Interviewer: Which surface of the target does this binder cover?

Designer: The target is an MCP four helix bundle domain-containing protein from Thiothrix. The binder, an 87-residue minibinder, covers the hydrophobic face of its N-terminal helix, plus a separate loop and the start of the following helix. All structures and outcomes here are computed, not measured.

Interviewer: The target sequence is: MKKIIQVFTTLLVSLLFTQMAQAAVDADAIKTSLMTARENLVAMIGTPDAAAQDKYQEEITKATKGVDDGVAAALADKGTLPEQVTKLEAFNKVWGEFKKTRDDEIIPAIKAGKVEDAKKLAITVQAERMKAMKGTLSELGAKPDPAAKLEAGAK

The starting binder is: SNSEEAAEKRLLRWMRATLRIARAMLRKKRASTIQSIRTAQEQLKTAGGKARKRIKETIEYLKGELATTRNHLQAIKDLLAAIEREL

In silico complex, binder last:
């Protein structure tokens, strides 16, 4: 009896340590960070207040690190399958373009008071890039957002 | 006593139920890991360069995961047998 309880407890602890491994690609975490970066940029466009813009930009920086770190961790994980690596690399190409346009064009336009220029890029090329990135994350196992059906129907 | 013996048997049945749940989960993981190894081995047939090295590393990792899963399933089997002898 006592030995059975001890072996059972030891086995459960061992199972917990080995089952802490989640899917090698945490597509939901990457998607959450991506959506946070997008939402804070939209909020930044929507305010003329420089202090509020700076706070939104801080959140964009944190969320951007979340995406970068999530992709890097997935690519480094030996459990990530070769087809998943291909999808992560495709995601990362679009993500690089998204960051570059945001940082080199959209954010400077916001800070210069050129809100319509910033908004135009946000709803045209960046919207297409968001759609592509969300599609790739869905293929990597991310859950659809609650508005995905409505957005697909409208666009 | 009869009361202590009844309590011990309830605990043993609870452990048995818990181990059966764990066994079902691990059998699913074993099947999934075997399939992932097969998928990676198939991709290796046409891979070259850096992709080939990456696929080999993934296969080695998955084989380690499979061995761990098999060891846990064997431990569950042995523990279930010991529990049945006590019941």
């Amino acid at each position: 009896m006592k030995k059975i309880i001890q072996v059972f407890t030891t086995l459960l602890v061992s199972l917990l340590f080995t089952q802490m491994a989640q899917a090698a690609v945490d597509a939901d975490a990457i998607k959450t960070s991506l959506m946070t970066a997008r939402e804070n940029l939209v909020a930044m466009i929507g305010t003329p207040d420089a202090a509020a813009q700076d706070k939104y930009q801080e959140e964009i920086t944190k969320a951007t690190k979340g995406v970068d770190d999530g992709v890097a961790a997935a690519l480094a994980d030996k459990g990530t399958l070769p087809e998943q690596v291909t999808k992560l690399e495709a995601f990362n190409k679009v993500w690089g373009e998204f960051k570059k346009t945001r940082d080199d064009e959209i954010i400077p336009a916001i800070k210069a008071g050129k809100v319509e220029d910033a908004k135009k890029l946000a709803i045209t090329v960046q919207a297409e890039r968001m759609k592509a990135m969300k599609g790739t994350l869905s293929e990597l196992g991310a859950k659809p957002d609650p508005a995905a059906k409505l957005e697909a129907g409208a666009k | 006593s009869n009361s202590e013996e009844a309590a011990e048997k309830r605990l043993l049945r609870w452990m048995r139920a818990t181990l059966r749940i764990a066994r079902a989960m691990l059998r699913k993981k074993r099947a999934s890991t075997i399939q992932s190894i097969r998928t990676a081995q198939e991709q290796l047939k046409t891979a070259g360069g850096k992709a080939r090295k990456r696929i080999k590393e993934t296969i080695e990792y998955l084989k380690g995961e499979l061995a761990t899963t098999r060891n846990h399933l064997q431990a569950i089997k042995d523990l279930l047998a010991a529990i049945e002898r006590e019941l």

We'll call the best design so far the template. The first variant mutates the binder with L11R, I55L, Y61E and L62M. Could that cost it some grip?

Designer: Binder L11 touches target M1 and I5, I55 meets target P82, Y61 lies against target K78 and G79, and L62 grazes target L81. Yes, the predicted grip loosens. No reliable pose emerges, so blaming the new charges is only a guess.

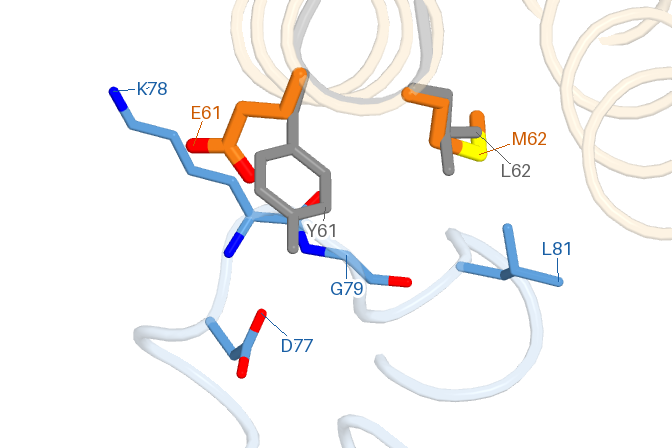
Y61E and L62M, overlaid on the template's pose near target D77, K78, G79 and L81, with old side chains gray, new ones orange and target residues blue. Here and below, any dashes link polar atoms that lie close in one sampled model; the text counts only contacts that most of the models share.

Interviewer: With L12I, L26E and H72F, would the complex be more or less stable?

Designer: Binder L12 touches target M1 and I4. L26 and H72 share target L15, and H72 also hydrogen-bonds to target S14. About equally stable, as modelled, so the template stays. F72 rests against target L11, S14, L15 and T18, perhaps offsetting the lost hydrogen bond and position 12's lost contact with target I4.

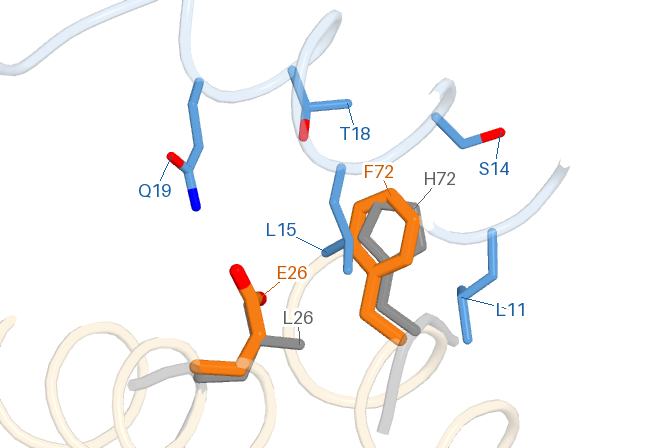
H72F and L26E beside target L11, S14, L15, T18 and Q19.

Interviewer: How would you describe the impact of Y61F, L79Y and A82V?

Designer: Binder Y61 lies on the loop, L79 contacts target I4, V7 and F8, and A82 meets target I4. Negative, the prediction says. The binder cannot be placed with confidence; larger side chains at 79 and 82 may crowd the target helix.

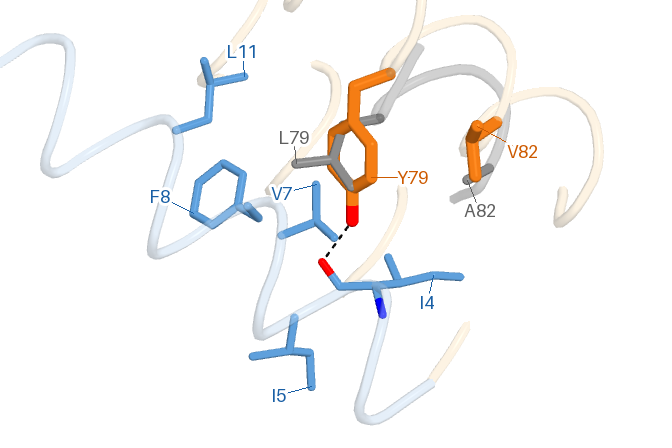
L79Y and A82V near target I4, V7 and F8.

Interviewer: Is binding worse or better with A22F, S36N and T39S?

Designer: Binder A22 and T39 only brush target L15 and E83, respectively, while S36 touches target L81. Better, by prediction, and this becomes the template. F22 reaches target L12 and L15, N36 keeps its contact, and S39 has no steady partner. A ring covering exposed leucines plausibly helps, though that mutation isn't isolated.

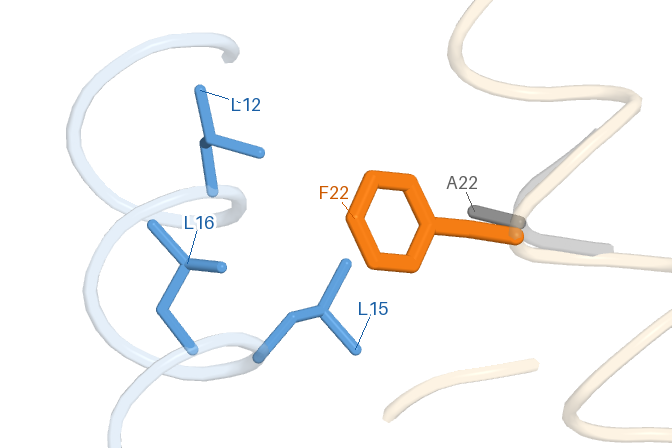
A22F beside target L12, L15 and L16.

Interviewer: Do F22V, Q43V, A51K and Y61K weaken or strengthen binding?

Designer: Binder F22 covers those leucines, Q43 touches target P82, A51 has no steady partner, and Y61 lies on the loop. They weaken predicted binding. V43 and K61 keep their contacts and K51 finds none, but V22 merely grazes target L15, suggesting valine is too short.

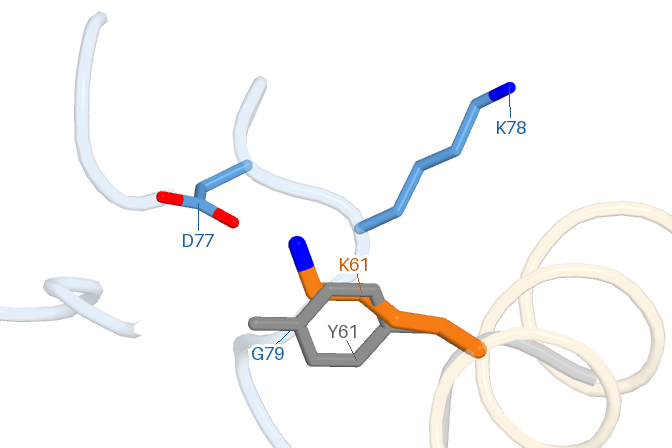
Y61K beside target D77, K78 and G79.

Interviewer: Could Q43Y, A51H, R54H and Y61F loosen the grip?

Designer: Binder Q43, A51 and Y61 sit as before, and R54 hydrogen-bonds to the backbone of target L75 and D77. No, the modelled grip tightens, and all four carry forward. Y43 spans target P82 and E83, H51 hydrogen-bonds to target E89, and H54 bonds to target D77's backbone while touching T80. F61 stays on the loop. The broader coverage may explain the gain.

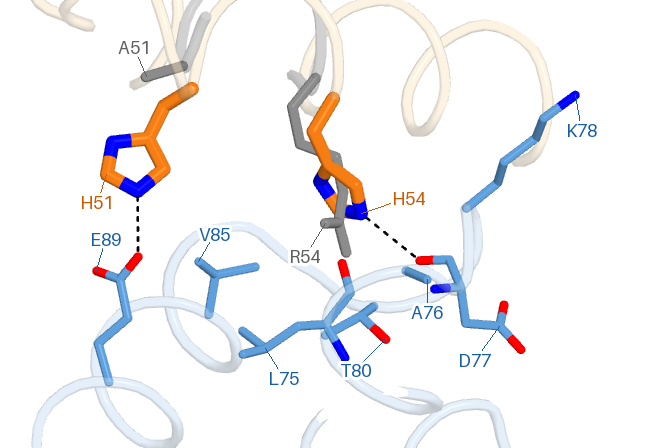
R54H and A51H near target L75, D77, T80 and E89.

Interviewer: Would E42Q, H51F and E57D make the complex more or less stable?

Designer: Binder E42 has no steady contact, H51 bonds to target E89, and E57 touches target K78. More stable, as computed, making this the template. F51 rests on target P82 and V85, and H54 now reaches V85 too. Contacts at 42 and 57 are unchanged. Burying nonpolar surface may be worth more here than an exposed hydrogen bond.

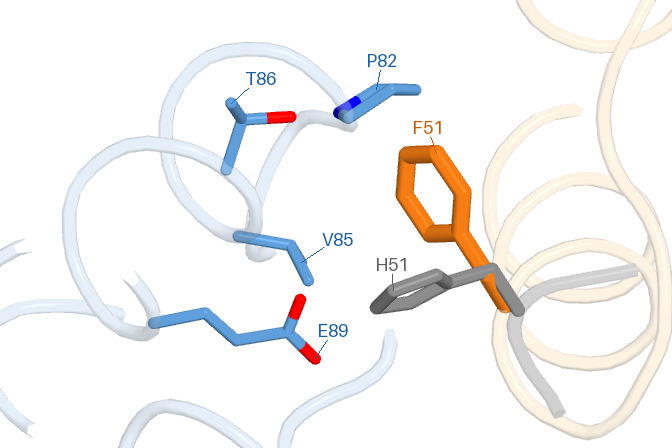
H51F beside target P82, V85, T86 and E89.

Interviewer: What impact do F22R, F51H and F61R have?

Designer: These binder rings cover the target's leucine pair, its P82 and V85 patch, and its loop, respectively. Strongly negative, by prediction. The binder shifts: R22 keeps only target L15, H51 has no steady partner, and R61 skims target G79. Polar replacements probably suit these packing sites poorly.

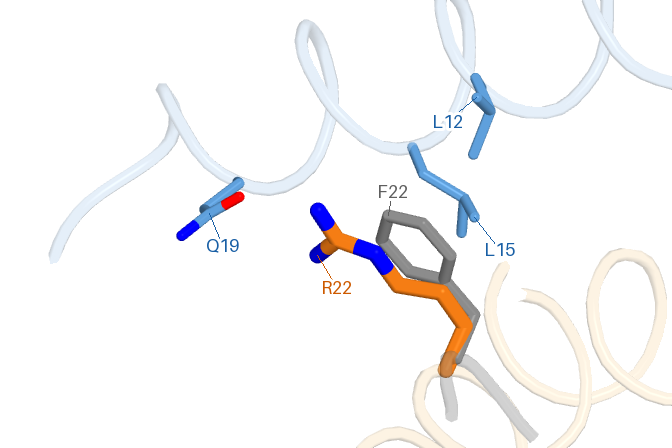
F22R near target L12, L15 and Q19.

Interviewer: Is binding worse or better with L12E, F61Q and A82I?

Designer: Binder L12 contacts target M1 and I4, F61 covers the loop, and A82 meets target I4. Predicted binding is far worse, with no dependable pose. A charge beside hydrophobic residues could be costly, but there are no contacts to confirm that.

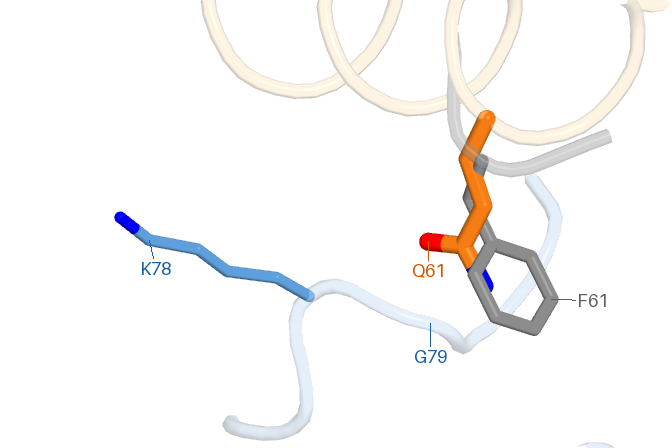
F61Q beside target K78 and G79.

Interviewer: Do E8K, Y43M and F51A weaken or strengthen binding?

Designer: Binder E8 touches target M1, while Y43 and F51 share target P82 and reach target E83 and V85, respectively. They weaken modelled binding sharply. K8 keeps its contact, but M43 holds only target P82 and A51 loses touch. Removing both rings is the likely cost.

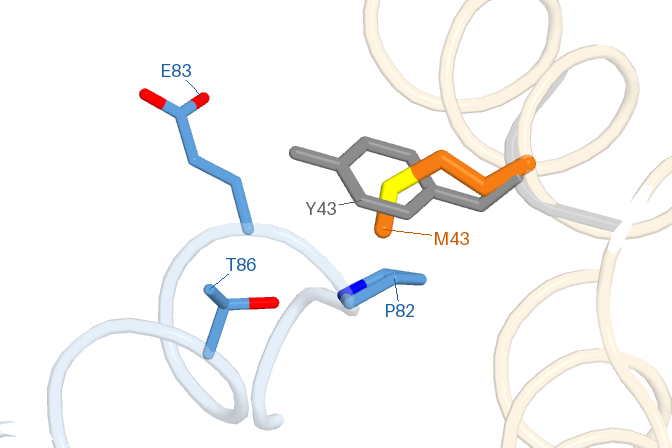
Y43M beside target P82, E83 and T86.

Interviewer: Could F22L, Y43E, F61L and A82P cost some grip?

Designer: The three binder rings cover the target's leucines, its P82 and E83, and its loop; A82 meets target I4. Yes, the expected grip loosens. L22 loses target L12, E43 loses target E83, and L61 stays on the loop. Contacts with target I4 also thin out, possibly because proline distorts the binder's second helix.

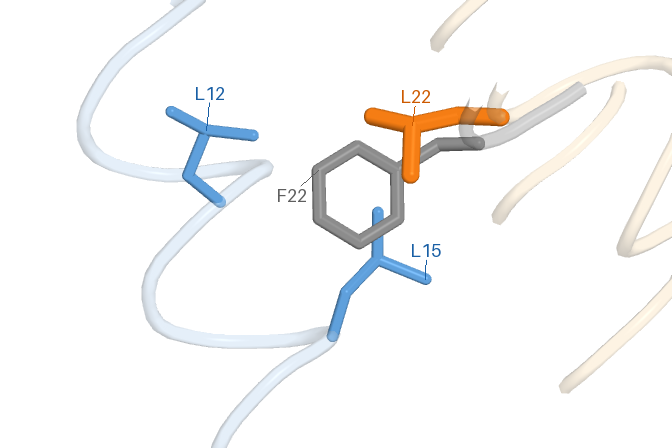
F22L beside target L12 and L15.

Interviewer: If A40L, Q42E and F51A went in, would the complex be more or less stable?

Designer: Binder A40 touches target P82, Q42 has no steady partner, and F51 covers target P82 and V85. Much less stable, as modelled. The binder moves, none of the new residues makes steady contact, and its N36 and Y43 lose theirs. Leucine may overfill one spot while alanine empties another.

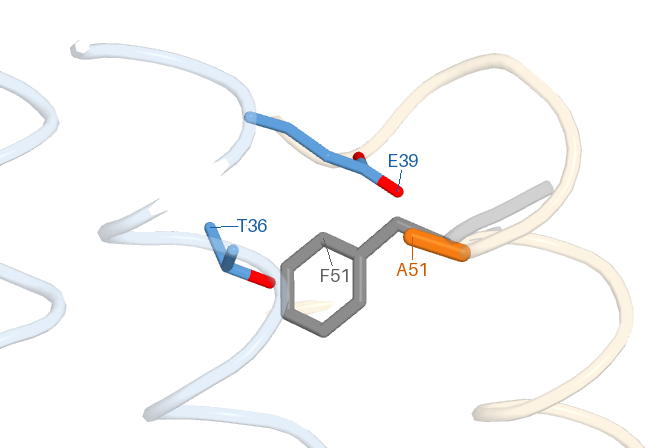
F51A near target T36 and E39, with the template overlaid on the variant's pose.

Interviewer: How do M15K, F51S and H54M affect binding?

Designer: Binder M15 nestles among target I4, I5 and F8. F51 and H54 both touch target V85, and in this template H54 hydrogen-bonds to target T80's backbone. The predicted effect is strongly negative, and the pose is uncertain. Both patches may suffer, since lysine brings charge to one and the other loses a ring and a hydrogen-bonding side chain.

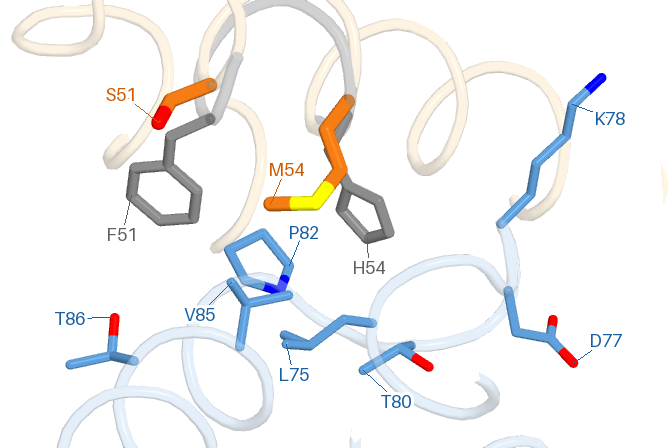
H54M and F51S, overlaid on the template's pose near target T80, P82 and V85.

Interviewer: Is binding worse or better with I55A, F61Y, R70E and A82V?

Designer: Binder I55 touches target P82, F61 covers the loop, R70 has no steady partner, and A82 meets target I4. Far worse, as computed. Y61 and V82 keep their contacts, but A55 scarcely reaches target P82, and binder Y43, F51 and T58 each lose some packing. A new salt bridge from binder K50 to target E89 doesn't compensate. Isoleucine may brace this whole cluster.

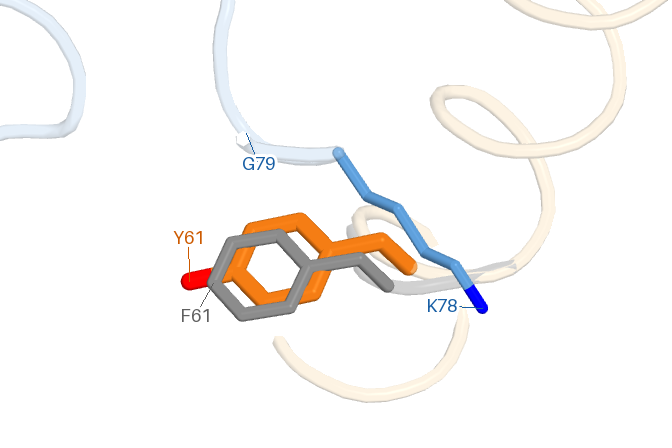
F61Y beside target K78 and G79.

Interviewer: Do E8T, A40T, F51M and F61G weaken or strengthen binding?

Designer: Binder E8 meets target M1, A40 and F51 share target P82, and F61 covers the loop. They greatly weaken predicted binding. Both threonines keep their contacts, but M51 touches only target V85 and G61 holds nothing steadily. Lost ring packing probably matters, and glycine can also destabilize a helix.

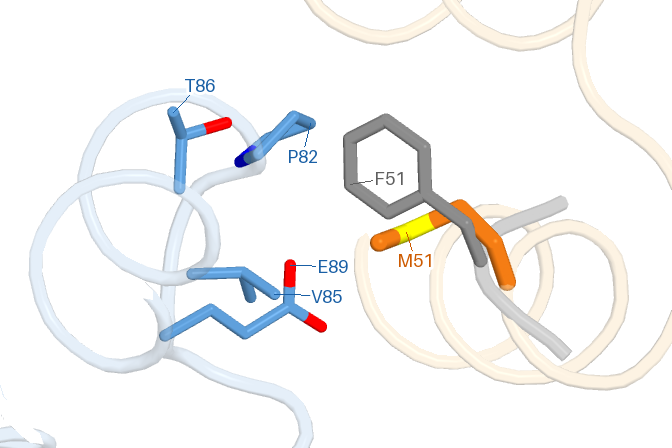
F51M beside target P82, V85, T86 and E89.

Interviewer: Could E8D, L11Y and H54Q cost the binder some grip?

Designer: Binder E8 and L11 share target M1, L11 also meets target I5, and H54 engages target T80 and V85. Yes, the modelled grip loosens a great deal. Without a trustworthy pose, the cause remains unclear.

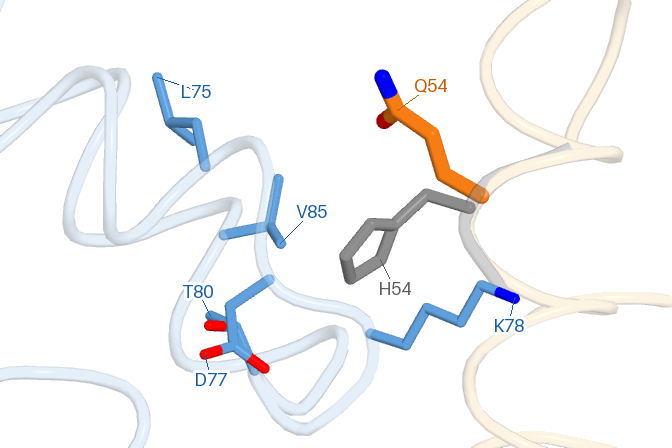
H54Q, overlaid on the template's pose near target D77, T80 and V85.

Interviewer: With L11F, Y43V and D57W, would the complex be more or less stable?

Designer: Binder L11 touches target M1 and I5, Y43 spans target P82 and E83, and D57 meets target K78. Much less stable, by prediction. F11 and W57 keep those partners, while V43 loses target E83 and binder L62 loses target L81. Such modest changes don't fully explain so large a drop.

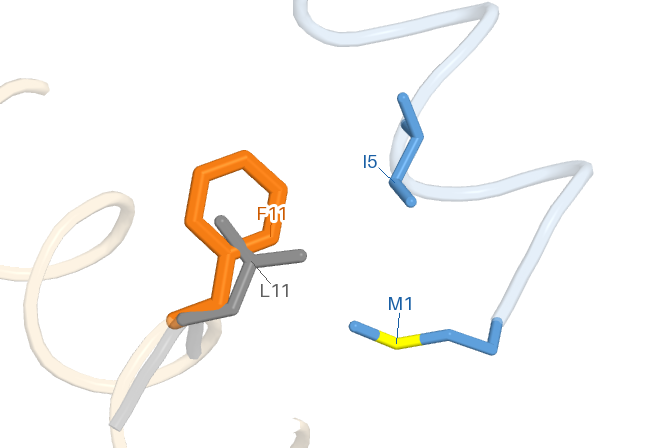
L11F beside target M1 and I5.

Interviewer: Which design comes out best overall?

Designer: The seventh variant, with a confident modelled interface and far better predicted binding than the start. It carries A22F, S36N, T39S, E42Q, Q43Y, A51F, R54H, E57D and Y61F.

Its sequence is: SNSEEAAEKRLLRWMRATLRIFRAMLRKKRASTIQNIRSAQQYLKTAGGKFRKHIKDTIEFLKGELATTRNHLQAIKDLLAAIEREL

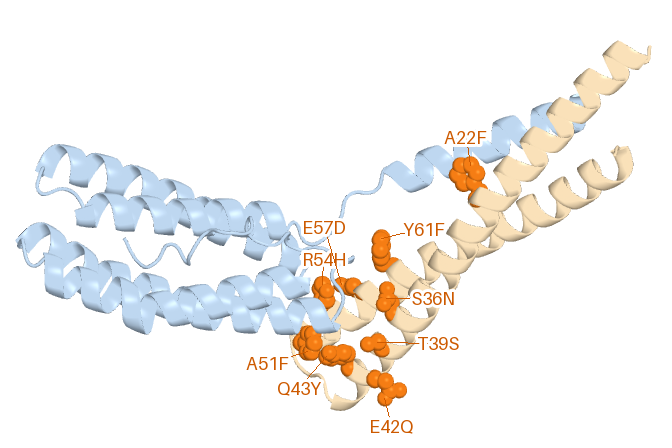
The final complex, with the target pale blue, the binder pale orange and side chains that differ from the start as orange spheres.

Interviewer: So what does this target want from a binder?

Designer: The predictions favor nonpolar coverage of two patches. Along the target's N-terminal helix, binder L11, L12, M15 and L79 cover the stretch from target M1 to F8, and an aromatic ring at binder position 22 extends the cover to target L12 and L15.

Around target P82, they favor rings at binder positions 43 and 51, a small residue at 40 and isoleucine at 55. On the target's loop, binder H54 and T58 hydrogen-bond to the backbone while F61 lies against target K78 and G79.

They disfavor shrinking those rings, charging binder positions 11, 12, 15 or 22, and putting proline or glycine into the second helix. Because every variant combines mutations, each single-position preference remains an inference.